A leucine on a helix near the C-terminus marks the site on the UPF0235 protein CU100_00970 from Phyllobacterium, with small alanines and charged residues nearby. The binder is a nanobody, numbered sequentially along its chain. All structures are models, and every effect on binding is a prediction drawn from them.

Target sequence: MALWFREELDGIILFVRLTPRSAKDAIKGIKAAESGRYHLQVRVRAVPEDGKANLALVRLLSKWLDVAVRDMTIVSGATSRLKHIKISGDAEELALKLAALAPPET

Starting nanobody: QVQLVESGGGLVQAGGSLRLSCAASGSISNIKATGWYRQAPGKQRELVATIFSSGRIYYADSVKGRFTISRDNAKNTVYLQMNSLKPEDTAVYYCRHLSREGGPLLDYWGQGTQVTVSS

A model of the two together, with the target as the first chain:
């Protein structure tokens, strides 16, 4: 259904492109990568060292979606800007939150 | 297919108020969320406010404290009350419903209503 996340039995997998060392923490928009896969564009102020940017990303998403940090795991791309994040919970409720809070796809 | 219809747009002086309304041309079952979006010339469409069926409400930072989203269940209508309007609020405003009946999320959009705020 959505091109930038996937529903699973016990949650969702979110596709993110993280830009560290930004002026502000922000959820930007949804954009296609060269691979054709769509990613939520996220900016964080944190540097991309010692897991700092990853922690900032998870905290920002936690606040944005009202989901506990403990329910989020980076399952792919821990050292890459292109990340897959597992968010555990009710897949339908999480998909609704993602669809309703993100800007429309362009 | 059901269409959403926005109304209440227009021209207003800075500092003024407008109330936008969103109604459906038919029945949409199991509405999970209703949102207002806006698009200014040359800019991308952005989320303004969302009201969820649970009663939870989200506002964009740029409108927080000035805009209020509400729902009248008897009239099956969602409103956006816009106070203390600024020239920066000038845009086409769109209503969006998200619904689900056990399958994929279904997206319904209106045609938009113009809001113009003069200085």
């Amino acid at each position: 259904m959505a091109l930038w996340f996937r529903e699973e039995l016990d949650g969702i997998i979110l596709f993110v492109r993280l830009t560290p060392r930004s002026a502000k923490d922000a959820i930007k928009g949804i954009k296609a990568a060269e691979s054709g896969r769509y990613h939520l564009q996220v900016r964080v102020r944190a540097v991309p060292e010692d897991g700092k940017a990853n922690l900032a990303l998870v905290r920002l998403l936690s606040k944005w979606l009202d989901v506990a940090v403990r329910d989020m795991t980076i399952v792919s791309g821990a050292t890459s800007r292109l990340k897959h994040i597992k968010i555990s919970g009710d897949a339908e409720e999480l998909a609704l939150k993602l669809a309703a809070l993100a800007p429309p796809e362009t | 297919q059901v269409q959403l219809v926005e109304s209440g747009g227009g021209l207003v002086q800075a500092g003024g108020s407008l109330r936008l309304s969103c109604a459906a041309s038919g029945s949409i079952s199991n509405i999970k969320a209703t949102g207002w979006y806006r698009q200014a010339p040359g800019k991308q469409r952005e989320l303004v406010a969302t009201i969820f069926s649970s009663g939870r409400i989200y506002y964009a930072d740029s409108v927080k404290g000035r805009f209020t989203i509400s729902r009248d269940n008897a009239k099956n209508t969602v409103y956006l009350q816009m106070n203390s309007l600024k020239p920066e609020d000038t845009a086409v405003y769109y209503c969006r419903h998200l619904s689900r009946e056990g399958g994929p999320l279904l997206d319904y959009w209106g045609q938009g209503t113009q809001v113009t705020v003069s200085s």

Initially, all three CDRs meet the target's Leu96, while framework residues reach its Ala100, Leu101 and Pro104. Each trial modifies the best design so far, called the template.

Trial 1 introduces F52Y/R56W in CDR2, where Phe52 rests on the target's Leu96 and Ala100 and Arg56 grazes its Asp66. The variant is predicted to perform better than the starting design and becomes the template. Tyr52 retains Leu96, Trp56 lies against the target's Lys97, and the binder's Lys32 gains a salt bridge to Glu92. The indole plausibly suits the lysine's aliphatic stem, though neither substitution can be credited alone.

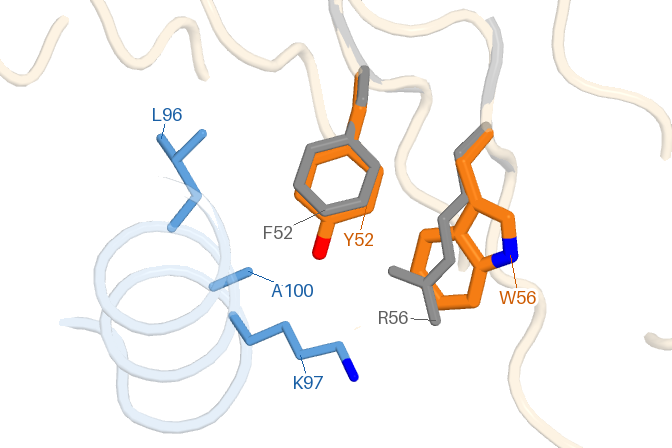
F52Y/R56W near target Leu96, Lys97 and Ala100, with old side chains gray, new ones orange and target residues blue. These views use one predicted model apiece and draw its polar contacts as dashes; the text counts only contacts that most of the models share.

Trial 2 makes R96Y/L98N/D107N in CDR3. Arg96 hydrogen-bonds to the backbone of the target's Ala99 and touches its Pro103, Leu98 contacts its Leu96 and Ala99, and Asp107 skims its Pro104. Predicted binding suffers severely, and no reliable pose emerges. Losing the hydrogen bond or placing an amide against nonpolar residues could each be responsible.

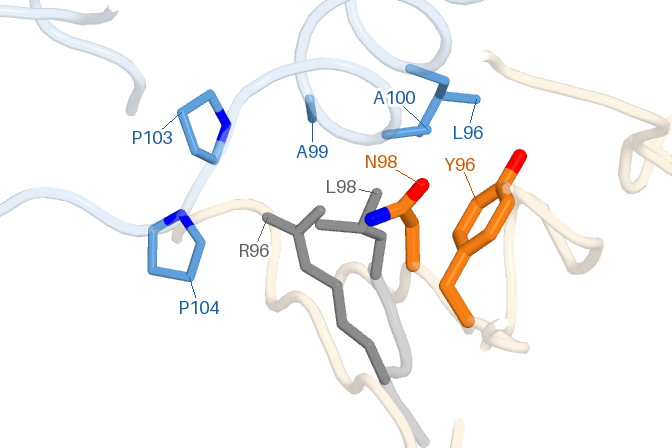
L98N and R96Y beside target Leu96, Ala99, Ala100 and Pro103.

Trial 3, L98I/L105V, alters two CDR3 leucines that share the target's Leu96, with Leu98 also on Ala99 and Leu105 on Ala95. The pair is predicted to impair binding greatly. Ile98 shifts to the target's Ala100, Val105 makes only glancing contacts, and the binder's Tyr52 and Lys32 lose Leu96 and Glu92, respectively. Beta-branched side chains may fit this helical surface poorly.

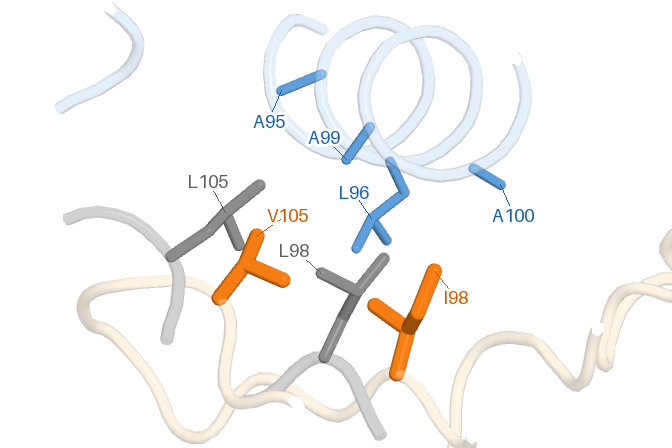
L98I/L105V with target Ala95, Leu96, Ala99 and Ala100.

Trial 4 changes only the leucine covering the target's Ala95 and Leu96, through L105M. The variant is expected to bind worse. Methionine reaches the same two residues, so the contacts do not explain the loss.

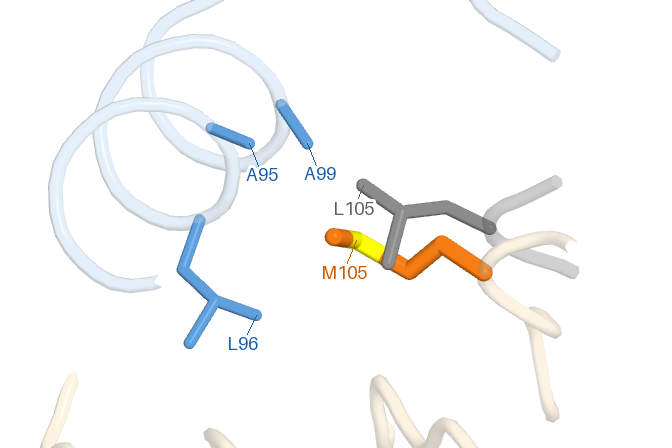
L105M with target Ala95, Leu96 and Ala99.

Trial 5, Y52W/R96D, replaces the tyrosine on the target's Leu96 and the arginine bonded to its Ala99 backbone. The variant performs far worse than the template in prediction and cannot be placed with confidence. Aspartate cannot donate arginine's hydrogen bond, although the bulkier tryptophan may contribute.

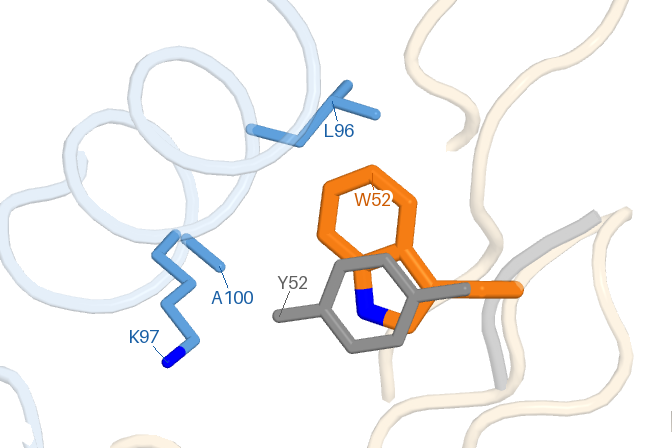
Y52W laid onto the earlier pose, near target Leu96, Lys97 and Ala100.

Trial 6 revisits both positions with Y52Q/R96I/P104W, also replacing a CDR3 proline that brushes the target's Met1. Computed binding drops sharply, leaving no dependable pose. Isoleucine likewise lacks a side-chain donor, but a polar residue against the target's Leu96 or an altered loop shape could also matter.

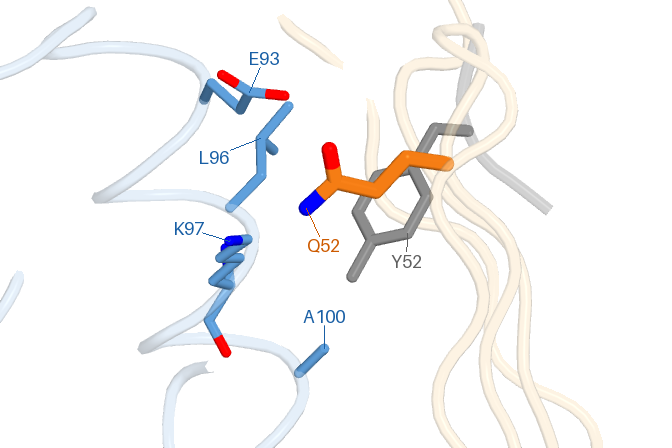
Y52Q near target Glu93, Leu96, Lys97 and Ala100.

Trial 7 makes Y58R at a CDR2 tyrosine with no persistent target contact in the template. The substitution is predicted to impair binding. Arg58 nevertheless hydrogen-bonds to the backbone of the target's Trp64 and leans on its Leu101, so added contacts alone do not guarantee a gain.

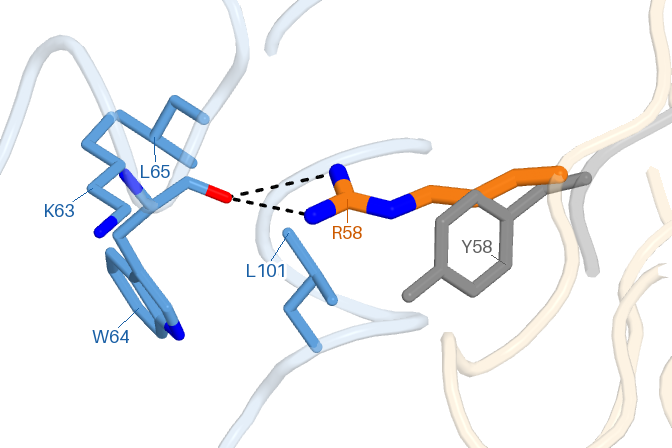
Y58R with target Lys63, Trp64, Leu65 and Leu101.

Trial 8, R96D/L105F, changes the arginine at the target's Ala99 and the leucine over its Ala95 and Leu96. The variant is expected to bind far worse, and its pose is unresolved. Because R96D also appears in trial 5, it is the stronger suspect, and little can be concluded about phenylalanine.

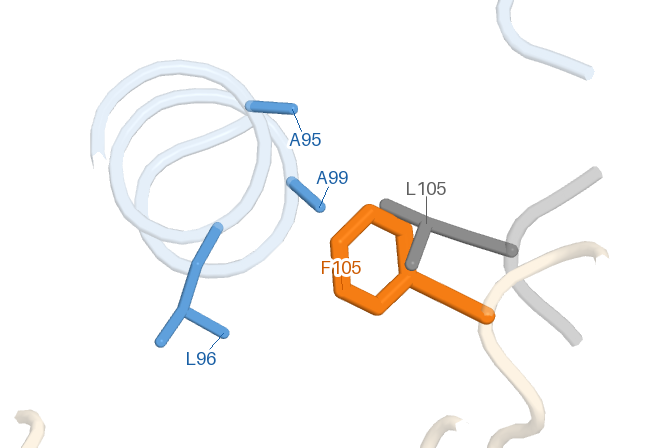
L105F near target Ala95, Leu96 and Ala99.

Trial 9 introduces R100F in CDR3, where Arg100 forms salt bridges with the target's Glu7 and Glu92. Modelled performance falls far below the template's, with no credible pose. This single substitution suggests that the acidic pair needs a charged or hydrogen-bonding partner, which a phenyl ring cannot supply.

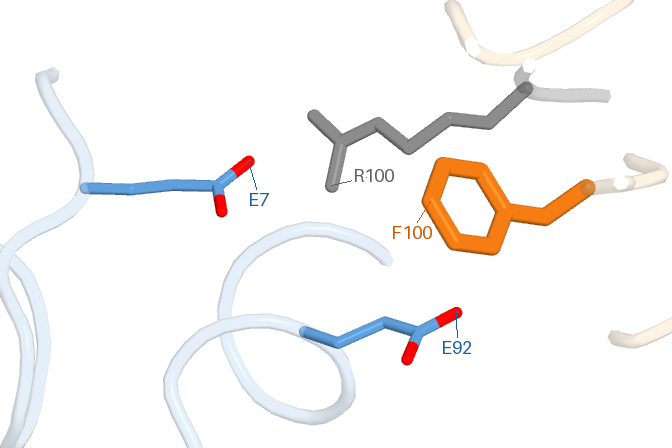
R100F near target Glu7 and Glu92.

Trial 10, R96Y/R100N/D107S, replaces the arginines at the target's Ala99 and acidic pair, along with the aspartate near its Pro104. Predicted binding suffers heavily, and the complex has no well-defined arrangement. The loss of both long, cationic side chains is a likely cause, though the effects cannot be separated.

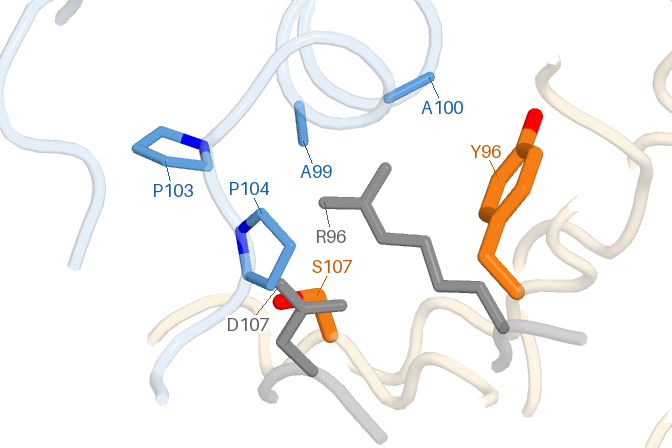
R96Y and D107S near target Ala99, Ala100, Pro103 and Pro104.

Trial 11 makes A33L/R100Y. Ala33 in CDR1 scarcely reaches the target's Leu96, while Arg100 pairs with its Glu7 and Glu92. Together the substitutions are predicted to weaken binding. Leu33 meets the target's Leu96 and Ala100, and Tyr100 hydrogen-bonds to Glu7 while lying along Glu92, Ala95 and Leu96. The hydroxyl may partly replace arginine, but the salt bridges disappear, including that of the binder's Lys32.

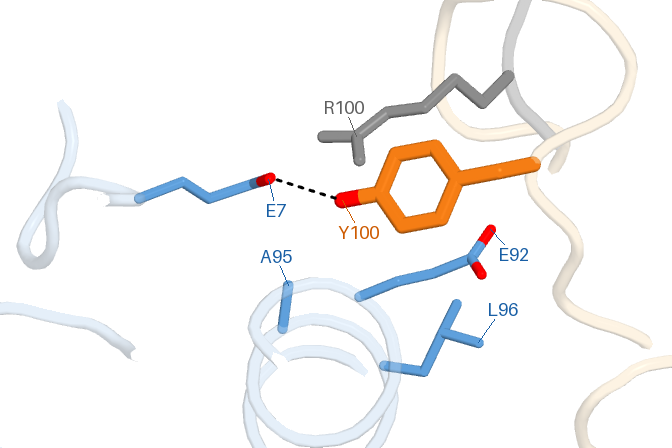
R100Y with target Glu7, Glu92, Ala95 and Leu96.

Trial 12 applies L105Q to the leucine on the target's Ala95 and Leu96. The variant is expected to bind much worse. Gln105 keeps only Leu96, the binder's Leu98 loses that residue, and its Lys32 parts from Glu92. A polar amide probably makes a poor cover for this nonpolar patch.

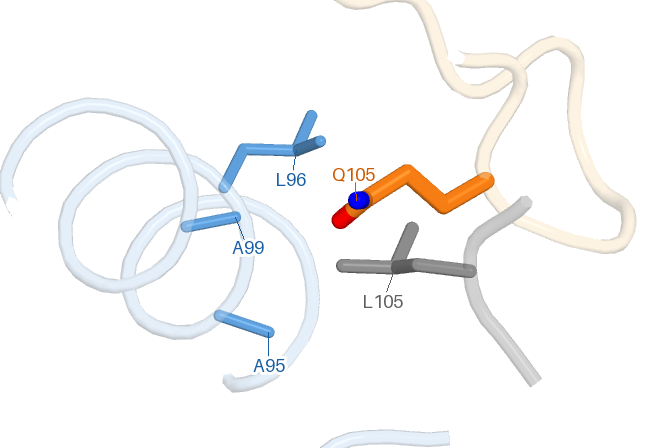
L105Q with target Ala95, Leu96 and Ala99.

Trial 13 makes Y52L, replacing the CDR2 ring that rests on the target's Leu96. The variant is computed to outperform the template and takes its place. Leu52 keeps that contact, while the binder's Thr50 reaches Ala100 and its Ser54 and Trp56 gain hydrogen bonds to Glu93 and Asp66, respectively. The smaller side chain may let CDR2 settle closer.

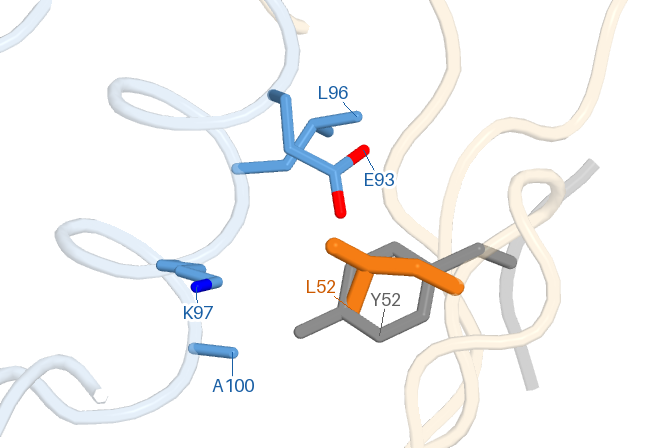
Y52L with target Glu93, Leu96, Lys97 and Ala100.

Trial 14 returns to the leucine over the target's Ala95 and Leu96 with L105Y. Predicted binding is essentially unaffected, and the template stands. Tyr105 hydrogen-bonds to the backbone of the target's Leu96 and contacts that residue and Ala99, but the binder's Leu98 slips from Leu96 and its Thr50 from Ala100. Gains and losses apparently balance.

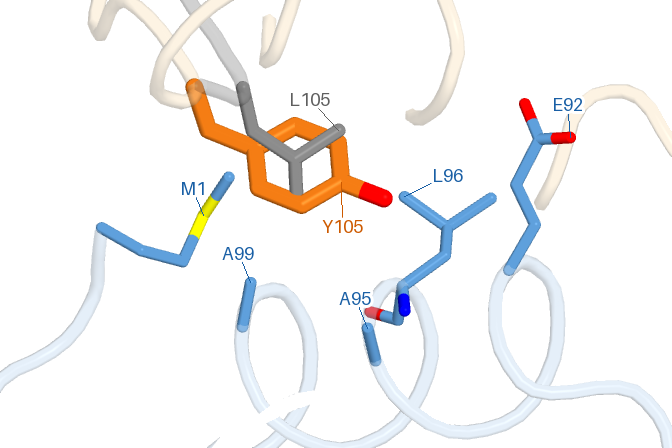
L105Y with target Met1, Glu92, Ala95, Leu96 and Ala99.

Trial 15 combines K32T/L52R/W56L. Lys32 in CDR1 pairs with the target's Glu92, both it and Leu52 touch Leu96, and Trp56 engages Asp66 and Lys97. The combination is predicted to impair binding severely and yields no trustworthy pose. It removes a salt bridge and an indole hydrogen bond and puts charge beside the target's leucine, any of which might account for the loss.

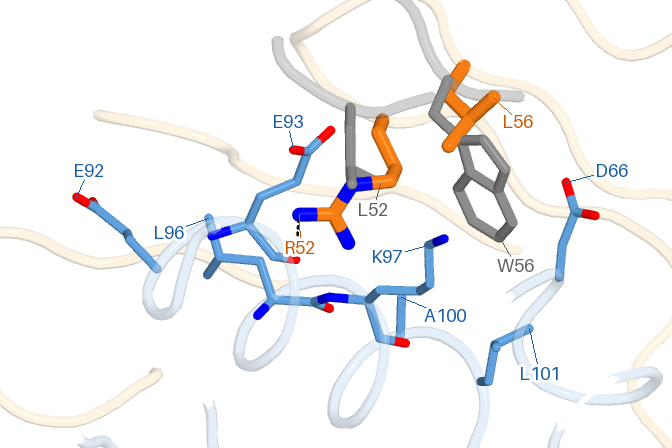
L52R and W56L near target Asp66, Glu92, Leu96 and Lys97.

Trial 16 introduces Y58R/L98M/L105Y. In this template Tyr58 touches the target's Leu101, Leu98 its Leu96 and Ala99, and Leu105 its Ala95 and Leu96. The variant is expected to bind better and becomes the template. Arg58 bonds to the target's Trp64 backbone and retains Leu101, Met98 covers Ala99 and Ala100, and Tyr105 spans Met1, Glu92, Ala95 and Leu96 while hydrogen-bonding to Glu7. Y58R alone was unfavorable on an earlier template and L105Y alone was neutral, so context seems to matter. Flexible methionine may make room for the tyrosine, but L98M is never tested alone.

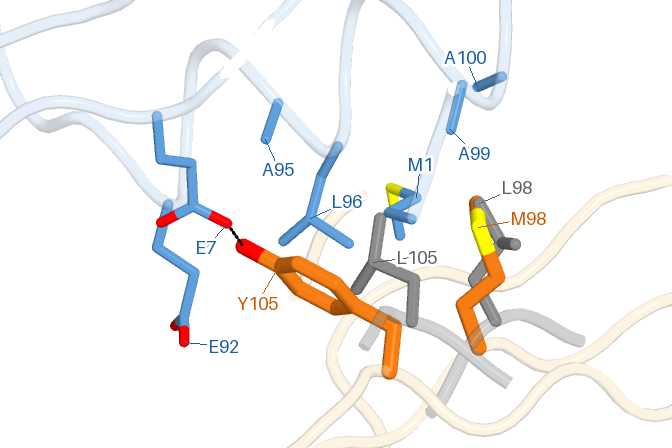
L105Y and L98M with target Met1, Glu7, Glu92, Ala95, Leu96, Ala99 and Ala100.

This variant is the best overall, carrying F52L/R56W/Y58R/L98M/L105Y relative to the start. It is predicted to bind far better than the starting nanobody, with a confidently modelled interface.

Final nanobody: QVQLVESGGGLVQAGGSLRLSCAASGSISNIKATGWYRQAPGKQRELVATILSSGWIRYADSVKGRFTISRDNAKNTVYLQMNSLKPEDTAVYYCRHMSREGGPYLDYWGQGTQVTVSS

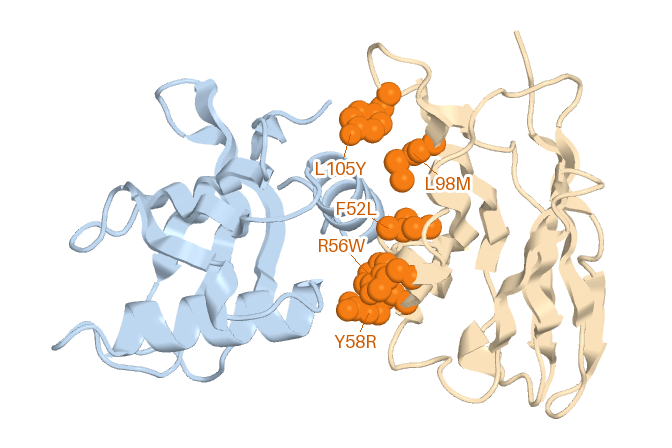
The final complex, with the target pale blue, the binder pale orange and side chains that differ from the start as orange spheres.

The predictions favor a binder that covers the target's Ala95, Leu96, Ala99 and Ala100 with nonpolar surface and secures the edges with polar contacts. On the binder, this means leucine rather than tyrosine at position 52, leucine or methionine at 98, and leucine or tyrosine at 105, with tyrosine faring best alongside Met98 and Arg58. Lys32 and Arg100 supply positive charge for the target's Glu92 and Glu7, while Ser54 and Trp56 reach its Glu93, Asp66 and Lys97. Arg96 bonds to the target's Ala99 backbone, and every variant lacking it loses a reliable pose, although it is never changed alone.

The predictions disfavor replacing either CDR3 arginine, placing glutamine or methionine at position 105, and introducing beta-branched residues at 98 and 105 together. They support Arg58 only in combination, since its new hydrogen bond brings no modelled benefit by itself.